The target is KhpA, an RNA-binding protein from the Patescibacteria group; the sequence shown may be one domain of it. Its binding site spans helices, strands and neighbouring loops, and the binder is a nanobody of 115 residues.

Target sequence: MATKSDDQVFLENLIKGLVEHPDDVKVDRKVDEMGVLLTLRVHADDMGQIIGKGGNTARAIRSLLRIVGLRGNARVNLKIEEPEGGRRAPAAATEAAKPNVDEALGDL

Starting nanobody: QVQLVESGGALVQPGGSLRLSCAASGFTISDMSSRWYRQAPGKEREWVAGMNDDGSFTSYEDSVKGRFTISRDDARNTVYLQMNSLKPEDTAVYYCNVWGNGEYWGQGTQVTVSS

This is the structural model for those sequences.
């Protein structure tokens, strides 16, 4: 892992250029059994912009991250989290059983 | 309504096979990463297998490599875990997790391997 990883910097800059609330953009980075995981949080009002119609924008962002990952010889995965007060998960029991196998996985 | 539902858990003899299903409704899994976890009585939940969003990469916990296979059928919007050569130590509740645009967990399905 570099000083600040290219994949994380790329995502931060890309998202800040797309949203109306760039100061609310947060990216957490960890490495797990599946590779690099970037977890993105944005202002609730910017969620529609990040996801896009039919998920098209999110899919495009993931495609670009894959290219960035290949340059760094890493598999880069993106999780977009709901903002505070967002949609409730229908599996409330599974939320209470969030994995304890790794603190980094617990953020998923 | 949004749901992620596991099924296929059963009581099976050592050496047997099971296929677990994890069916999604209300959202599409084809752009999402998938994982299976399991939790045995009195133990912490552990990661078992994972597959990335486009299905190009899979990874497995060491004790299940060569015996378990994660897969996805996009037409059926379902993730699978094929479990072969089952052992008593595979006894657990198995949970499906998908993530990407948000994150979803199933309720779990019980697998018991016992003679």
């Amino acid at each position: 892992m570099a000083t600040k990883s290219d994949d994380q910097v790329f995502l931060e800059n890309l998202i800040k250029g797309l949203v109306e609330h760039p100061d609310d953009v947060k990216v957490d980075r960890k490495v797990d059994e599946m590779g690099v995981l970037l977890t993105l949080r944005v202002h609730a009002d910017d969620m529609g912009q990040i996801i896009g119609k039919g998920g098209n924008t999110a899919r495009a962002i993931r495609s670009l991250l894959r290219i960035v990952g290949l340059r760094g010889n890493a598999r880069v995965n993106l999780k977009i989290e709901e903002p505070e007060g967002g949609r409730r998960a229908p599996a409330a029991a599974t939320e209470a059983a969030k994995p304890n196998v790794d603190e980094a996985l617990g953020d998923l | 309504q949004v749901q992620l539902v596991e099924s296929g858990g059963a009581l099976v003899q050592p050496g047997g096979s099971l296929r677990l299903s994890c069916a999604a409704s209300g959202f599409t899994i084809s752009d999402m990463s998938s994982r299976w976890y399991r939790q045995a009585p009195g133990k912490e939940r552990e990661w078992v297998a994972g597959m990335n969003d486009d299905g190009s990469f899979t990874s497995y916990e060491d004790s299940v490599k060569g015996r378990f296979t994660i897969s996805r059928d996009d037409a059926r919007n379902t993730v699978y875990l094929q479990m072969n050569s089952l052992k008593p130590e595979d006894t657990a509740v198995y949970y499906c997790n998908v993530w990407g645009n948000g994150e979803y967990w199933g309720q779990g399905t019980q697998v018991t391997v016992s003679s």

Residues are numbered sequentially along each chain, without an antibody numbering scheme. Every structure and binding change here is a computed prediction, not an experimental observation. Each candidate is made from the running best and compared with it.

Is M51E favourable or unfavourable for binding? Favourable, by prediction, so it becomes the running best. This CDR2 position only grazes target M34, whether as methionine or glutamate. The pose shifts, bringing binder R35 against M34 and taking binder W99 off target L78. The glutamate finds no charged partner, so the benefit may be indirect.

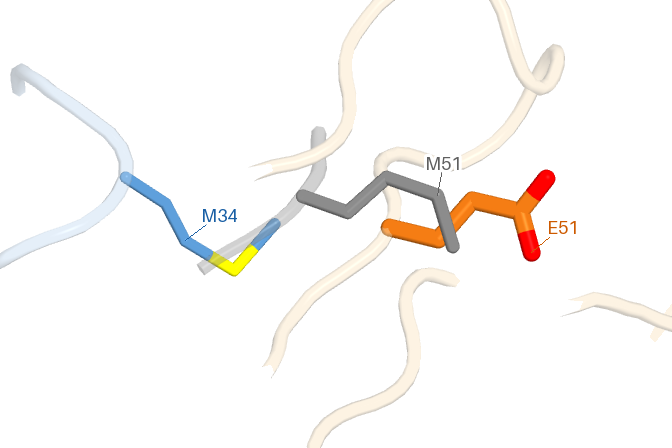
M51E beside target M34, with the old side chain in gray, the new one in orange and target residues in blue. Here and below, any dashes link polar atoms that lie close in one sampled model; the text counts only contacts that most of the models share.

Is D31N/G100N something I'd regret ordering? Probably; predicted binding gets far worse. In the running best, D31 of CDR1 forms a salt bridge with target R59, while the backbone of G100 in CDR3 hydrogen-bonds to target R62 and to the backbone of target I80. The candidate has no reliable pose. Asparagine removes the charge at 31 and adds bulk at 100, and either could be responsible.

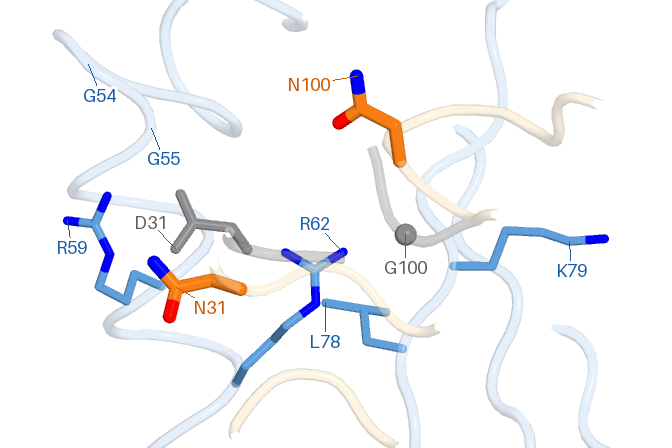
D31N/G100N laid onto the earlier pose, near target R59, R62, L78 and K79.

Would ordering F57Y/G100Y give me a better binder than I have now? No, a much worse one is predicted. Binder F57 in CDR2 rests against target M34 and R75, and tyrosine adds only a hydroxyl there. At 100, a whole ring arrives where the binder's backbone meets the target's. Crowding there is a plausible cause, but the complex is too uncertain to show it, and the mutations are not separated.

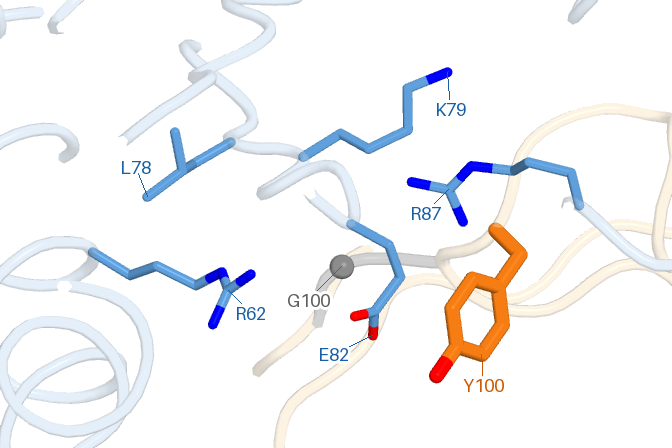
G100Y laid onto the earlier pose, near target R62, L78, K79 and E82.

Tell me if G102L/E103D compromises binding. Yes, severely in the prediction, which finds no dependable placement for the nanobody. In CDR3, G102 makes a backbone hydrogen bond with target I80, and E103 lies along target K79 and pairs with its charge. Leucine may disfavour the backbone shape that glycine allows, while aspartate keeps the charge but has less reach.

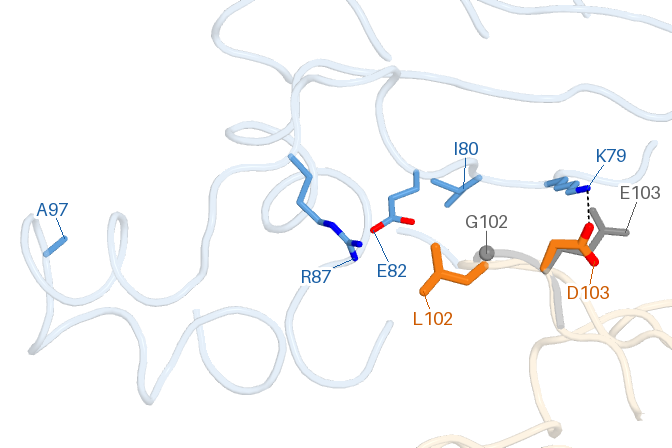
G102L/E103D near target K79, I80 and E82.

State whether G50Y/G102D is favourable or unfavourable for binding. It is predicted to be strongly unfavourable. G50 in CDR2 sits at the edge of target M34, and G102 supplies its backbone link to target I80. With both glycines replaced, no convincing complex emerges. Lack of room or lost backbone flexibility at either position could account for this.

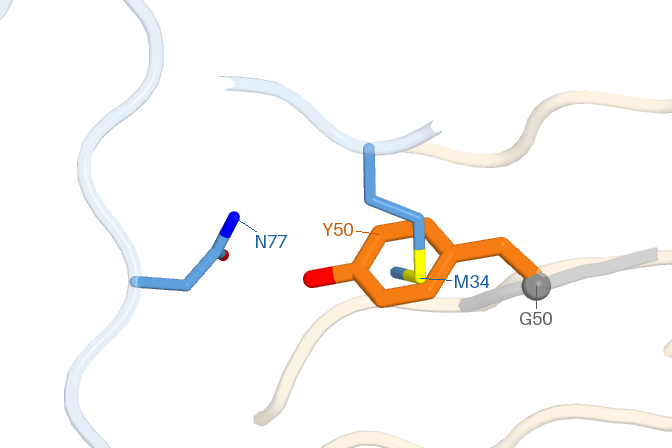
G50Y laid onto the earlier pose, near target M34 and N77.

Would I regret ordering G100D? Probably; modelled binding falls sharply. Aspartate might seem a good partner for target R62, but the glycine engages R62 and target I80 through its backbone, and the candidate's binding mode is unresolved. This single mutation shows that a change at 100 is enough to upset the prediction. Together with the asparagine and tyrosine candidates, it suggests there is little space for a side chain.

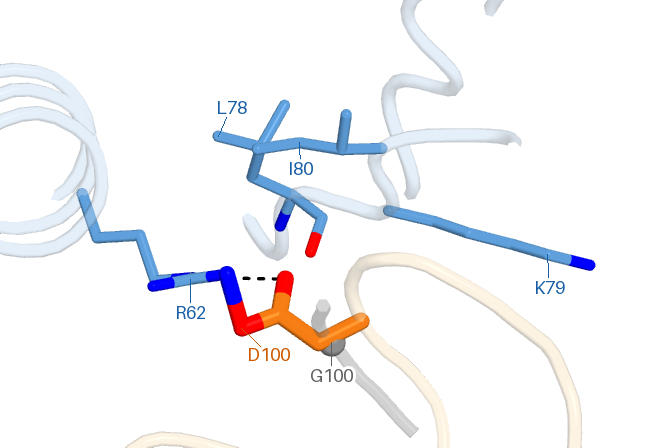
G100D near target R62, L78, K79 and I80.

Would D54G/Y104A give me a better binder? No, the computed result is far worse. Binder D54 in CDR2 forms a salt bridge with target R66, and Y104 in CDR3 brushes target E82. Neither replacement keeps a lasting contact, and as the pose moves, binder D53 also loses its salt bridge to target R62. Weaker charge pairing with the arginine-rich helix is a likely contributor, though the tyrosine may matter too.

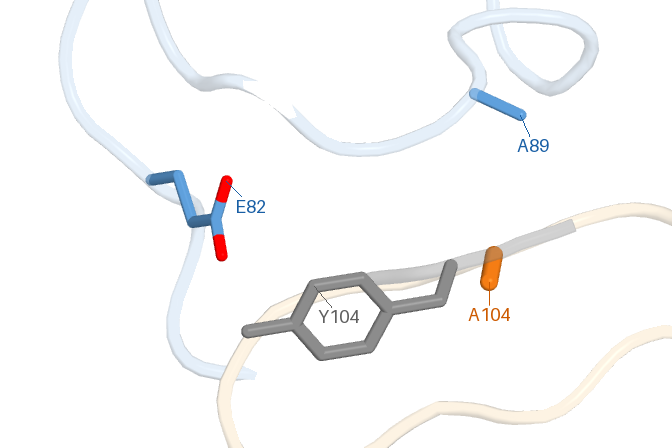
Y104A near target E82 and A89.

Does S59H/W99F compromise binding? It doesn't; it is predicted to strengthen it, and both mutations join the running best. Binder S59 in CDR2 just reaches target E33, while histidine lightly meets both E33 and M34. In CDR3, phenylalanine keeps the tryptophan's packing against target L37, N77 and K79. The pose adjusts, and framework W47 gains contact with target M34. A smaller ring may let the surfaces settle together, but neither mutation can take the credit alone.

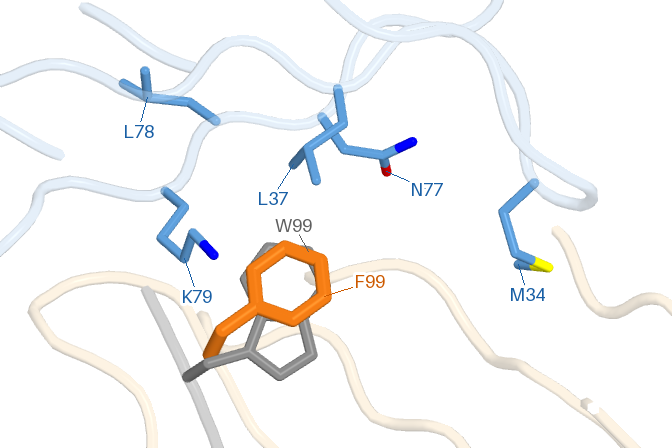
W99F near target M34, L37, N77, L78 and K79.

Is D53G/G102Q favourable or unfavourable? Very unfavourable for predicted binding. Binder D53 in CDR2 pairs with target R62 and R66, which glycine cannot do, and glutamine puts a long side chain at the backbone link to target I80. The resulting pose cannot be trusted. Every replacement of G102 so far has fared badly, though always alongside another mutation.

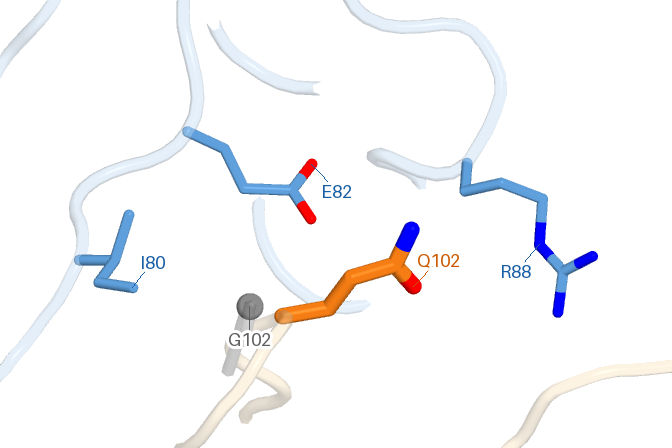
G102Q near target I80, E82 and R88.

Is R35D/E103G an order I'd regret? Probably; binding is expected to be much worse, and the partners find no well-defined arrangement. Binder R35 in CDR1 forms a salt bridge with target D32 and leans on target M34, so aspartate would set like charges face to face. Glycine at 103 gives up both the packing and the charge pairing with target K79. Either change could be costly.

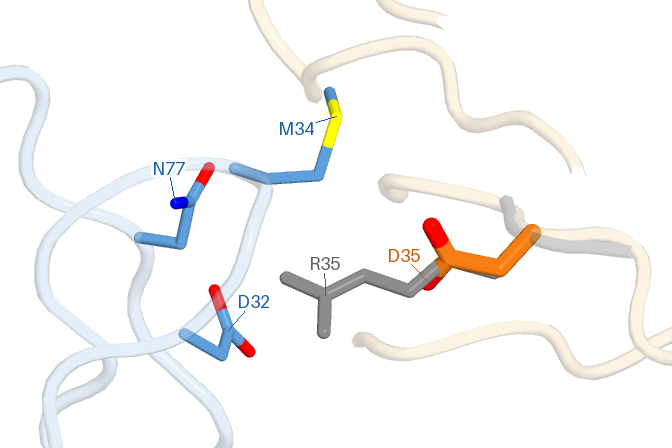
R35D laid onto the earlier pose, near target D32, M34 and N77.

Would ordering S33Q/S34A get me a better binder? Yes, a better one is predicted, and it becomes the running best. In CDR1, binder S33 hardly reaches target N77, whereas the longer glutamine hydrogen-bonds to it and lies against target M34. Binder position 34 has no persistent contact as serine or alanine. The pose shifts, and binder F99 no longer packs against N77. Glutamine's reach is the visible explanation, although alanine could help from within the nanobody's fold.

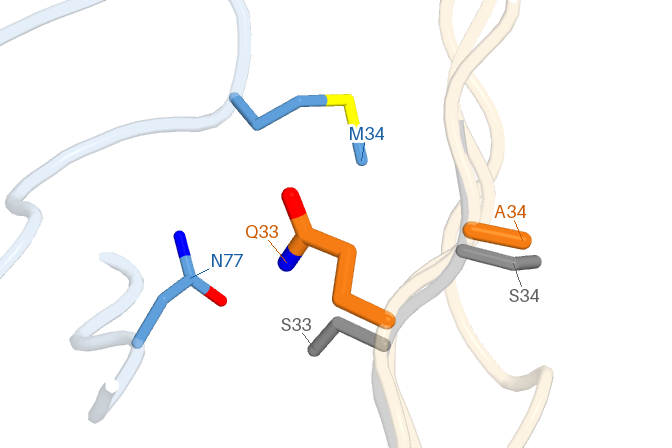
S33Q/S34A near target M34 and N77.

Tell me whether S30E compromises binding. No, predicted binding is essentially intact, and the running best stays as it is. Neither serine nor glutamate at this CDR1 position holds on to the target, though the pose moves. An added negative charge apparently offers little without a partner in reach.

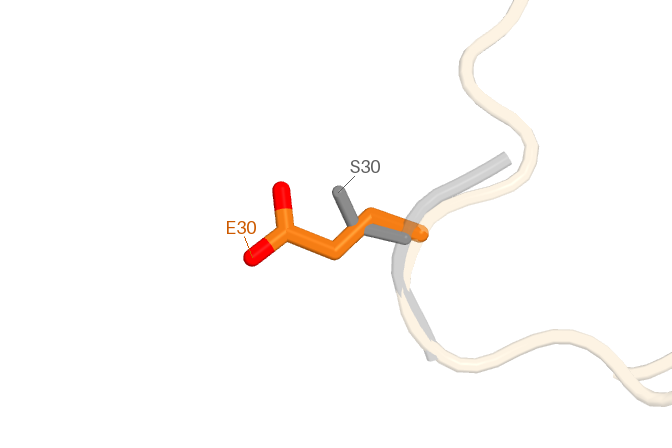
S30E, with no target residue close enough to be drawn.

State whether R35Y/G50L favours binding. It is heavily unfavourable in the prediction, which leaves the nanobody's position in doubt. Tyrosine cannot reproduce the salt bridge from binder R35 to target D32, and leucine adds bulk where binder G50 skims target M34. Both positions have now appeared in other poor candidates, but neither has been changed alone.

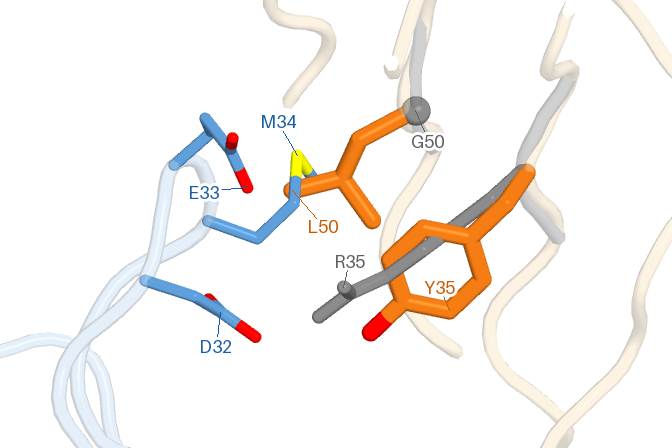
R35Y/G50L laid onto the earlier pose, near target D32, E33 and M34.

Would I regret ordering G26Y/T28S? Not really; computed binding is about the same, and the mutations are not carried forward. The pose shifts, but these CDR1 positions make no stable contact before or after. Their distance from the target probably explains why even a large ring is tolerated.

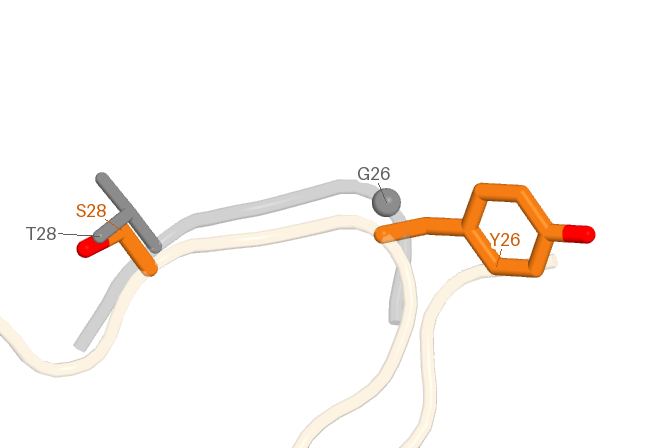
G26Y/T28S, with no target residue near enough to be drawn.

Would F57L/G100A give me a better binder than I have now? No, a worse one is predicted. Leucine at 57 only grazes target M34, giving up the phenylalanine's packing on M34 and R75, although binder D54 gains a salt bridge to R75 in the shifted pose. Alanine at 100 preserves the backbone hydrogen bonds to target R62 and I80. A methyl group therefore seems to fit where larger side chains may not. The lost ring is the more visible cost, but alanine may contribute.

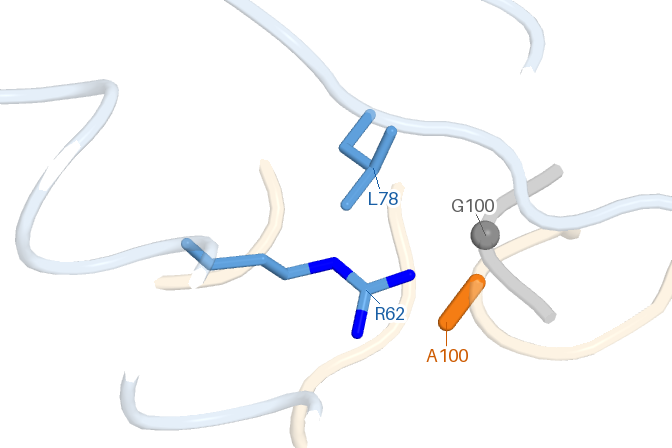
G100A near target R62 and L78.

Does G26Y alone compromise binding? No, modelled binding is about unchanged, and the running best is kept. The pose moves, but the tyrosine, like the glycine, stays clear of the target. This agrees with G26Y/T28S and suggests that position 26 contributes little.

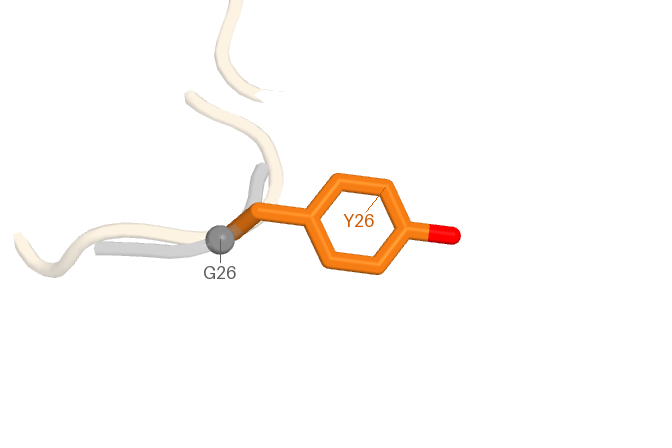
G26Y, with no target residue close enough to appear.

The best design overall carries S33Q/S34A/M51E/S59H/W99F. It is predicted to bind far better than the starting nanobody, with a confidently modelled interface.

Final nanobody: QVQLVESGGALVQPGGSLRLSCAASGFTISDMQARWYRQAPGKEREWVAGENDDGSFTHYEDSVKGRFTISRDDARNTVYLQMNSLKPEDTAVYYCNVFGNGEYWGQGTQVTVSS

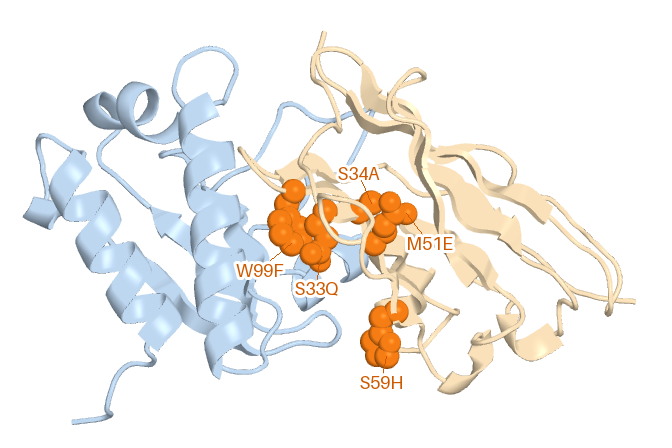
The final complex, with the target in pale blue, the binder in pale orange and side chains that differ from the start as orange spheres.

For this target, the predictions favour a CDR3 that lies backbone to backbone with the strand at target I80. That means glycine at binder 100 and, on less direct evidence, at 102. Between them, binder N101 packs against target I51 and hydrogen-bonds to target R62. On either side, an aromatic ring at binder 99 covers target L37 and K79, and a glutamate at binder 103 pairs with K79.

The favoured design also matches the surrounding charges, with binder D31 facing target R59, binder D53 and D54 facing target R66, and binder R35 facing target D32. It surrounds target M34 with binder Q33, R35, W47 and F57, the glutamine also hydrogen-bonding to target N77, while framework Y95 and W105 rest on target L105.

The clearest thing the predictions advise against is a side chain larger than alanine at binder 100. Judging from paired mutations, they also disfavour bulk at binder 50 or 102, loss of the ring at 57, and removing, shortening or reversing the paired charges. The changes tried at binder 26, 28 and 30, away from the interface, bring no predicted gain.